# Side-chain replacements in a minibinder for a Mycobacteriales helix-turn-helix protein

The target was a helix-turn-helix protein from Mycobacteriales.

Target sequence: MSQQYGHAHAARPIAPPQRAARRAPINSEELNELPTIKGRDEAVAFVKDRLGVPMTPTRMRAAIERRELPVFKISGANYLTEKDLYLWILSLATPSKGGAA

Starting binder sequence: GGASSASARLRRKLRQAEEFLKFLQEQLRRQRRRQQARQQQQQQEQDDEDRDALAQEIRDIQNLIERAQRRERSLRRALRRLA

Here is the predicted structure of the unmutated complex.
Amino acid sequence: MSQQYGHAHAARPIAPPQRAARRAPINSEELNELPTIKGRDEAVAFVKDRLGVPMTPTRMRAAIERRELPVFKISGANYLTEKDLYLWILSLATPSKGGAA
Amino acid sequence: GGASSASARLRRKLRQAEEFLKFLQEQLRRQRRRQQARQQQQQQEQDDEDRDALAQEIRDIQNLIERAQRRERSLRRALRRLA
Repeated sequence: MSQQYGHAHAARPIAPPQRAARRAPINSEELNELPTIKGRDEAVAFVKDRLGVPMTPTRMRAAIERRELPVFKISGANYLTEKDLYLWILSLATPSKGGAA
Repeated sequence: GGASSASARLRRKLRQAEEFLKFLQEQLRRQRRRQQARQQQQQQEQDDEDRDALAQEIRDIQNLIERAQRRERSLRRALRRLA
């Protein structure tokens, strides 16, 4: 139970989200930078399977239509990059305005 | 990390880039055939808008091809440094 330290302590190893099974770190250098992900359904699968984040097709479609992330049009279909999807997910977890602080 | 795992990752990325380039070249050839067919049939104002949209699709594919080629060269250079 080591604790409940109210104050940071050099040893906090007990709270083991270290390589936490739940949030494995994503090495963004491994993500594809070319827009190989075709459309909403492949993007949802990537976000769920590779990033481990729940995603609905409706939310993904809205993001594409609102241009919340870069979208590449190839022969009438929308394509996305793995790296842009990752950055987009990070932006949802962070207040959009931490710029000043 | 280690050279072996970095090399495997770079080879996978290179293969992905090569396959994407092949896909883009097929799409470009397809859109250029559509463009040629439209040029053989003179059309009214509606066809001018369709022609502009098709021209934009071709430019977008060309830009992606250049980007993918640049990535391919970068990956090949990185693989040579590991060898």

Every structure and every judgment of binding here came from computed predictions, not from measurement.

1. Q27H+L64Y+A78K was predicted to be damaging relative to the starting design, which remained the parent. Binder Q27, in helix 1, had lain against target I74 and hydrogen-bonded to S75. Binder L64, in helix 2, had met the nonpolar target residues P35, F72 and I74, while binder A78 had no regular partner. The variant could not be placed reliably on the target, so the effects of the two new rings and the added charge could not be separated.

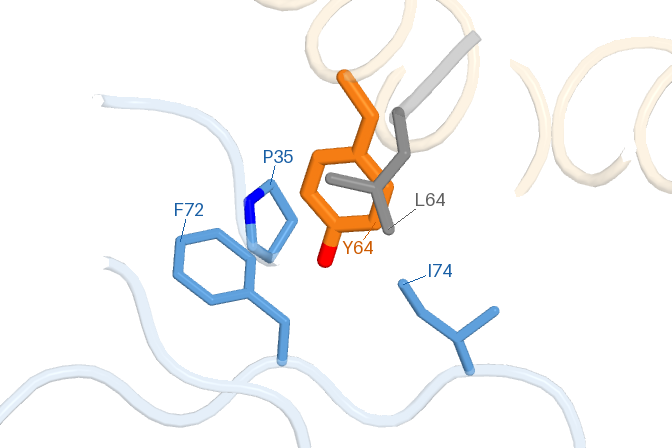
L64Y beside target P35, F72 and I74, with the old side chain in gray, the new one in orange and the target residues in blue. In every panel, a dashed line is a polar contact in that particular model; the discussion ignores those that don't recur across predictions.

2. With Q27H+E57N+R67Q, computed binding went down, and the parent was kept. In binder helix 2, E57 had only grazed target S75 and G76, and R67 had rested against target F72. Again no dependable model of the complex emerged. The replacement shared with variant 1 was Q27H, suggesting that a rigid imidazole might substitute poorly for a flexible amide beside target S75.

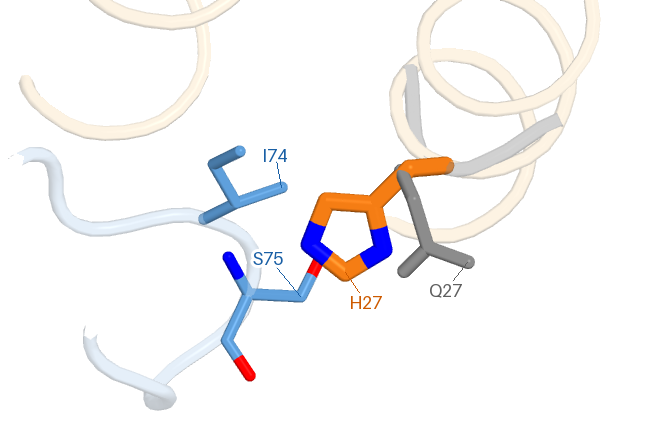
Q27H near target I74 and S75, with the variant overlaid on the earlier design's pose.

3. L64Y+R71Y+A83Q was predicted to be advantageous and became the parent. Binder Y64 kept target F72 and I74 but let go of P35; binder Y71 lay against target L34, as the arginine had; and the binder's terminal Q83 made no lasting contact. Aromatic rings plausibly suited these nonpolar surfaces. In helix 1, binder R9 reached target E29, and binder R12 and K13 formed salt bridges with target E30 and E33, respectively. Binder K13, Q27 and R67 lost their packing against target E30, I74 and F72, respectively. No single replacement could be credited, but L64Y now seemed an unlikely sole cause of the decline in variant 1.

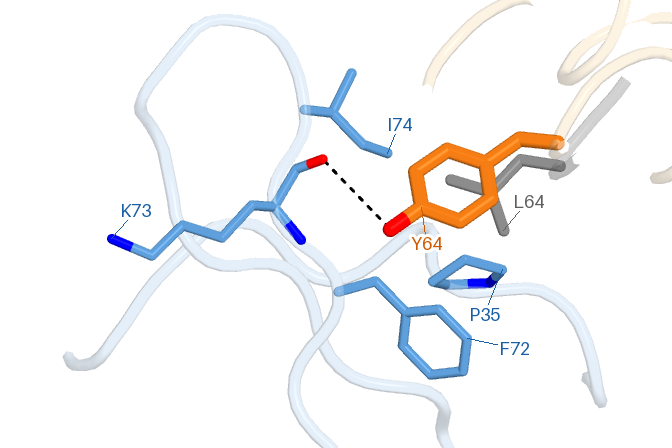
L64Y with target P35, F72, K73 and I74.

4. Computed binding fell sharply with R9Q+K13F+E57R, and the variant was discarded. Binder R9 had formed a salt bridge with target E29, while binder K13 had paired with target E33 and hydrogen-bonded to the backbone of E29 and L31. The new binding arrangement was uncertain, but removing both positive charges from this acidic patch was a likely cause. E57R, which reversed a charge near target S75, may also have contributed.

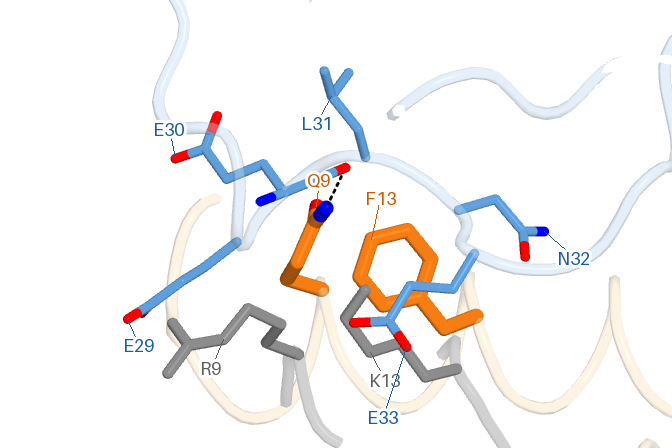
K13F and R9Q beside target E29, E30, L31, N32 and E33.

5. K13M+Q16K+Q31E was predicted to be deleterious, leaving the parent unchanged. Binder M13 touched target E30 but, lacking an amino group, lost the lysine's backbone hydrogen bonds and salt bridge. Binder K16 only skimmed target N32, against which the glutamine had packed, whereas binder E31 preserved the hydrogen bond to target S75. Binder R9 also lost its packing with target E29, and binder R12 its salt bridge to target E30. New contacts from binder A68 to target L34 and binder Y71 to target E33 apparently did not make up for the weakened polar network.

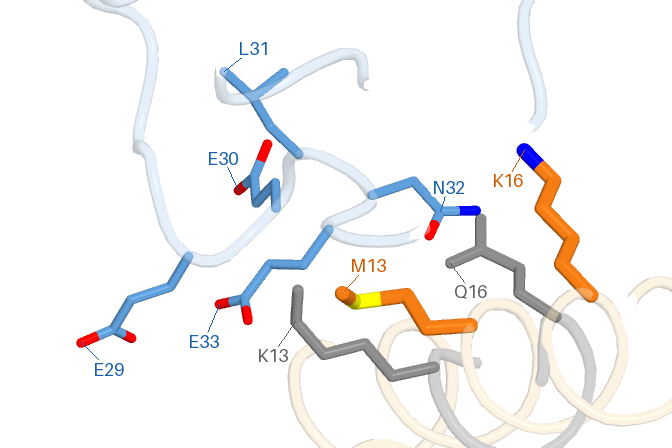
K13M and Q16K beside the target segment from E29 to E33.

6. The combination Q27H+N63R+E72Q lowered computed binding and was not retained. Its position on the target was unresolved. Binder N63 and E72, both in helix 2, had no consistent target partners, so Q27H was the only replacement that disturbed an existing contact, the hydrogen bond to target S75. This strengthened the case against histidine at binder position 27, although it was never examined alone.

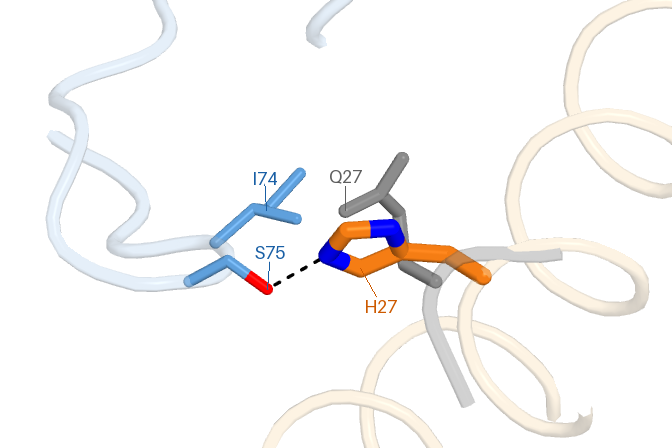
Q27H next to target I74 and S75.

7. A17G+E57R+I61K was predicted to be severely damaging, and the parent stood. All three binder positions had been peripheral: A17 near target L34, E57 near target S75 and G76, and I61 near target I74 and S75. With no trustworthy complex, the contacts offered little explanation. Glycine may have destabilized helix 1, or the new positive charges may have been unwelcome near target K73; E57R had also been part of the steep decline in variant 4.

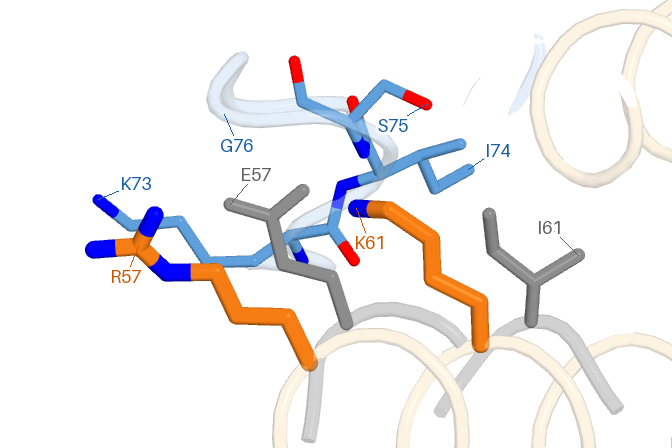
E57R and I61K near target K73, I74, S75 and G76, with the variant superimposed on the earlier design's pose.

8. For Q16F+F20N+Q31L, computed binding went far down, and nothing was carried forward. Binder F20, in helix 1, had been nestled among target L34, P35, T36 and I74, bridging a loop and a strand. A small, polar asparagine would be expected to fill that site poorly. The other replacements removed binder amides that had touched target N32 and hydrogen-bonded to target S75. No convincing docked structure remained to distinguish these effects.

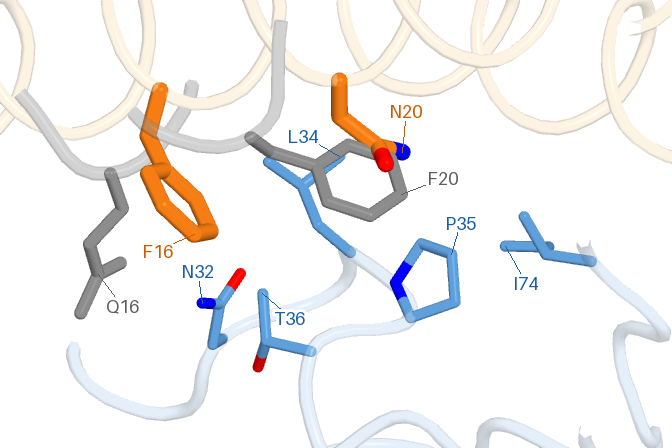
F20N and Q16F with target N32, L34, P35, T36 and I74.

9. F20M+F23Y+R67M was set aside as deleterious to predicted binding, and its placement was ambiguous. Methionine kept binder position 20 nonpolar but gave up the flat ring. Binder F23 had lain against target I74 and Y79, where an added hydroxyl might have lacked room or a partner. Binder R67 had only brushed target F72, making the two phenylalanine replacements the likelier causes.

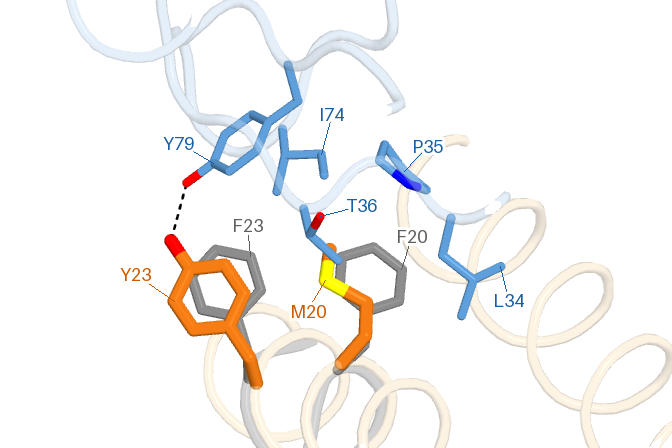
F20M and F23Y with target L34, P35, T36, I74 and Y79.

10. Computed binding went up with E57N+R67Q+A68T, which became the parent. Binder N57 settled against target S75, which the glutamate had scarcely reached, perhaps because a short, neutral amide fitted this turn better. Neither Q67 nor T68 of the binder held a steady contact, but nearby Y71 gained a hydrogen bond to target E33. E57N and R67Q had both appeared in variant 2, so their acceptance here, though in a different parent, again cast suspicion on Q27H.

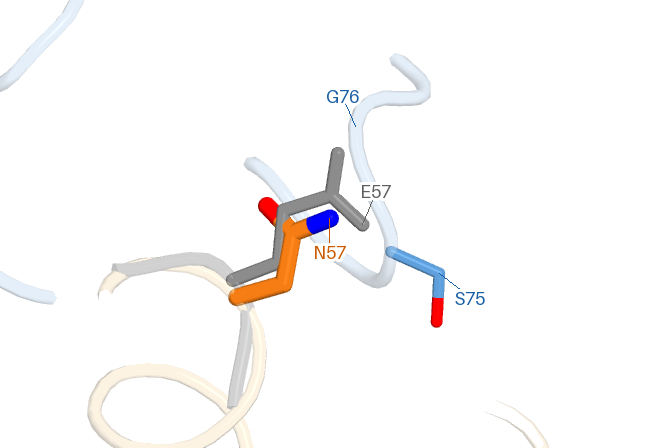
E57N beside target S75 and G76, with the old binder overlaid on the new pose.

11. L24M+D60Q+N63Y was predicted to be damaging and was dropped. Locally little changed: binder M24 still met target I74, binder Q60 stayed at the fringe of target K73, and binder Y63 found no partner. The losses lay elsewhere in helix 1, where binder R9 lost packing with target E30, K13 its hydrogen bond to the target L31 backbone, and F20 its contact with target T36. Exchanging branched leucine for longer methionine may have shifted the helix.

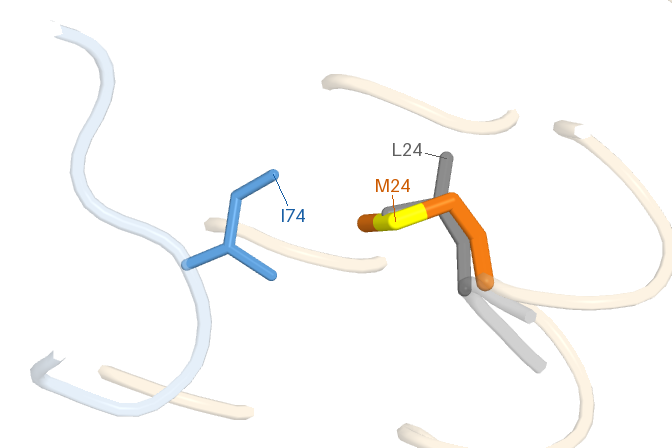
L24M against target I74.

12. R9H+A17M+Y64D was predicted to be strongly deleterious, so the parent was retained. Binder R9 had formed salt bridges with target E29 and E30, which a shorter, mostly neutral histidine would struggle to maintain. Y64D put a carboxylate where a ring had covered target F72 and I74, and A17M added bulk near target L34. Any of these could have contributed, and no reliable complex was obtained.

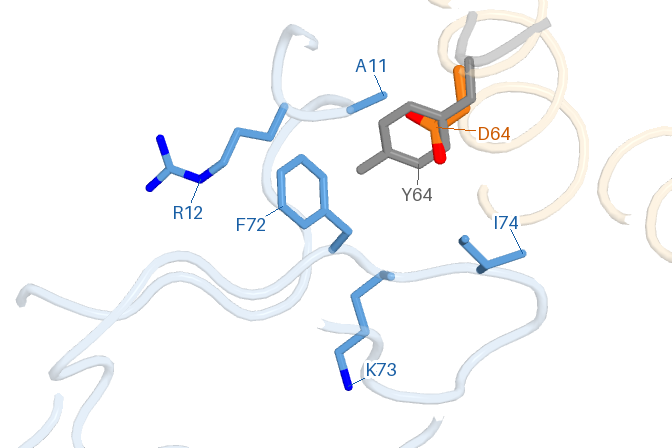
Y64D with target A11, R12, F72, K73 and I74, the variant being superimposed on the earlier design's pose.

13. A large drop in computed binding followed F20W+N57Y+Y71A, and the variant was abandoned. How it would sit on the target was unclear. Tryptophan may have been too large for the site that binder F20 occupied among target L34, P35, T36 and I74, and tyrosine too bulky beside target S75. Y71A removed both the binder ring that lay against target E33 and L34 and the hydroxyl available to bond with E33.

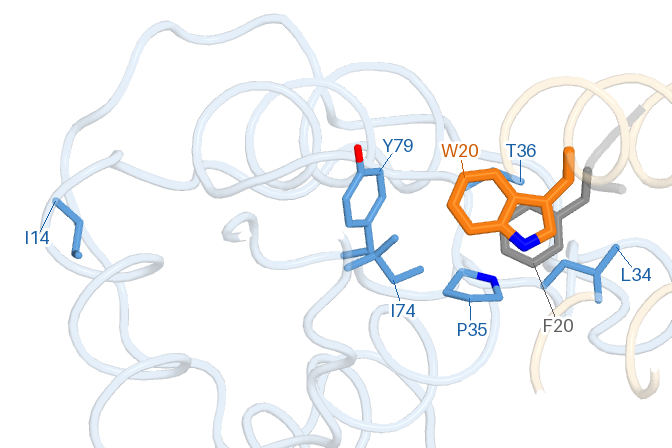
F20W among target I14, L34, P35, T36, I74 and Y79.

14. K13L+F20Y+Q27L was predicted to be highly damaging and did not displace the parent. No well-defined binding mode was found. The leucine side chains could not reproduce the hydrogen bonds from binder K13 to the target E29 and L31 backbone, or from binder Q27 to target S75. F20Y also introduced a hydroxyl into a largely nonpolar site, although its own cost could not be isolated.

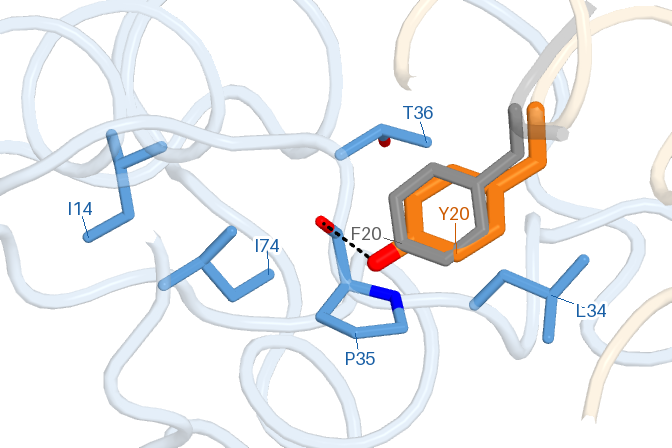
F20Y among target I14, L34, P35, T36 and I74.

15. Q42G+Q46A+S74R was predicted to be strongly beneficial and became the parent. Binder position 42 lay in the loop between the helices, and positions 46 and 74 in helix 2. None consistently touched the target before or after, so the contacts did not explain the gain. Glycine might have eased the turn, and alanine and arginine might have stabilized the helix, but these remained conjectures.

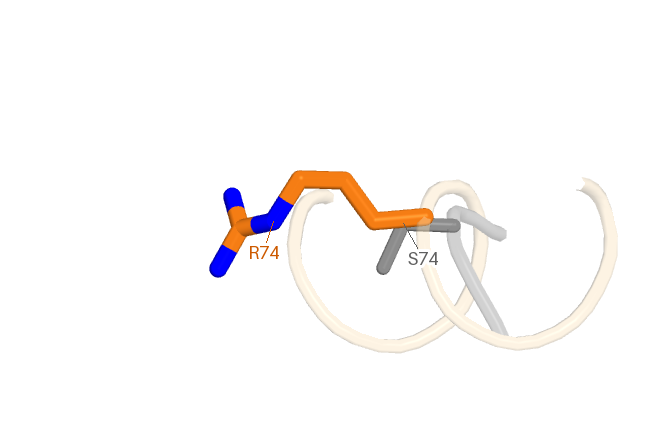
S74R in the binder, with no target residue close enough to be drawn.

16. With K13M+Q31L+Y71K, computed binding declined, and the parent was kept. Binder M13 held no steady contact, forfeiting the lysine's backbone hydrogen bonds and its salt bridge to target E33. Binder K71 formed its own bridge to E33 but gave up the ring's packing against target E33 and L34, while binder L31 drew back from target S75. Binder R9 lost its bridge to target E29 and its packing with E30, and binder R12 went from a salt bridge to simple contact with target E30. As in variant 5, replacing K13 coincided with a loosening of the neighboring charge pairs.

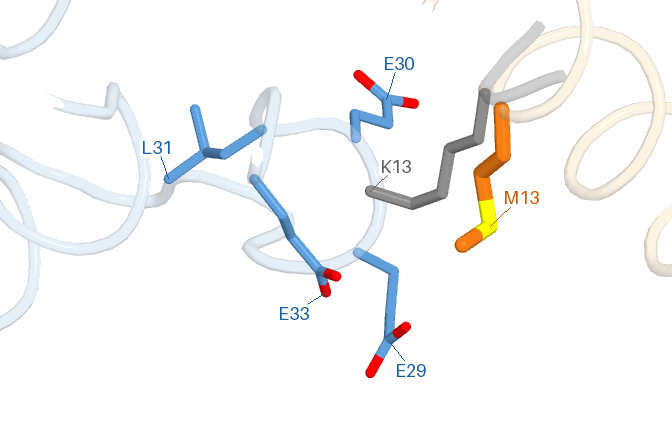
K13M near target E29, E30, L31 and E33.

17. R12E+L24R+Y71F was predicted to be very damaging and was not adopted. R12E placed a negative charge opposite target E30, formerly the arginine's salt-bridge partner, and L24R placed a positive one against nonpolar target I74. Both seemed harsher changes than Y71F, which retained a ring for target E33 and L34, but the complex was too uncertain to confirm this.

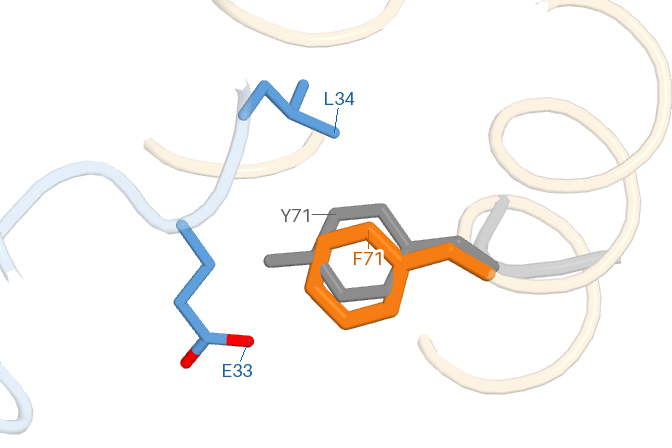
Y71F beside target E33 and L34, with the variant overlaid on the earlier design's pose.

Variant 15 was the best design overall, with a confidently modelled interface and far better predicted binding than the start. It carried L64Y+R71Y+A83Q, E57N+R67Q+A68T and Q42G+Q46A+S74R.

Final binder sequence: GGASSASARLRRKLRQAEEFLKFLQEQLRRQRRRQQARQQQGQQEADDEDRDALAQNIRDIQNYIEQTQRYERRLRRALRRLQ

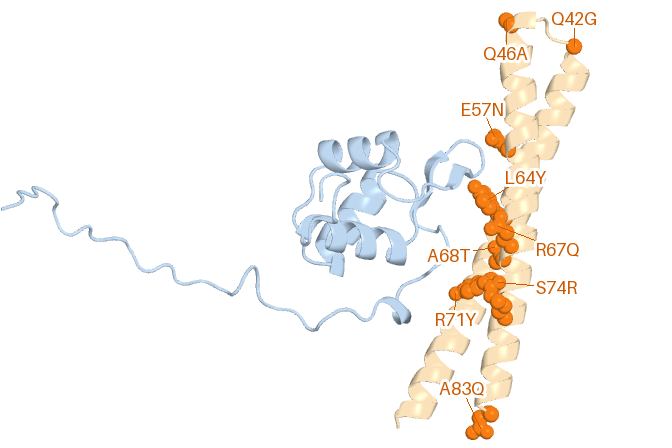
The whole final complex, with the target in pale blue, the binder in pale orange and the side chains that differ from the start as orange spheres.

Because replacements always came in groups, preferences at individual positions were inferences. Opposite the acidic target loop of E29, E30 and E33, the predictions favored long, positive side chains at binder positions 9, 12 and 13, with K13 also hydrogen-bonding to the target backbone. On the largely nonpolar surface formed by target L34, P35, T36, F72, I74 and Y79, they favored binder F20, F23 and L24 from helix 1 and Y64 and Y71 from helix 2, with Y64 also bonding to the backbone of target K73. At the polar edges they favored neutral amides: binder Q16 against target N32, and binder Q27, Q31 and N57 around target S75.

The predictions argued against removing or reversing the positive charges facing the acidic loop, putting charge on the nonpolar surface, and placing histidine at binder position 27 or arginine or tyrosine at 57. They also favored keeping binder F20, since every variant that replaced it, whether with asparagine, methionine, tryptophan or tyrosine, had lower computed binding.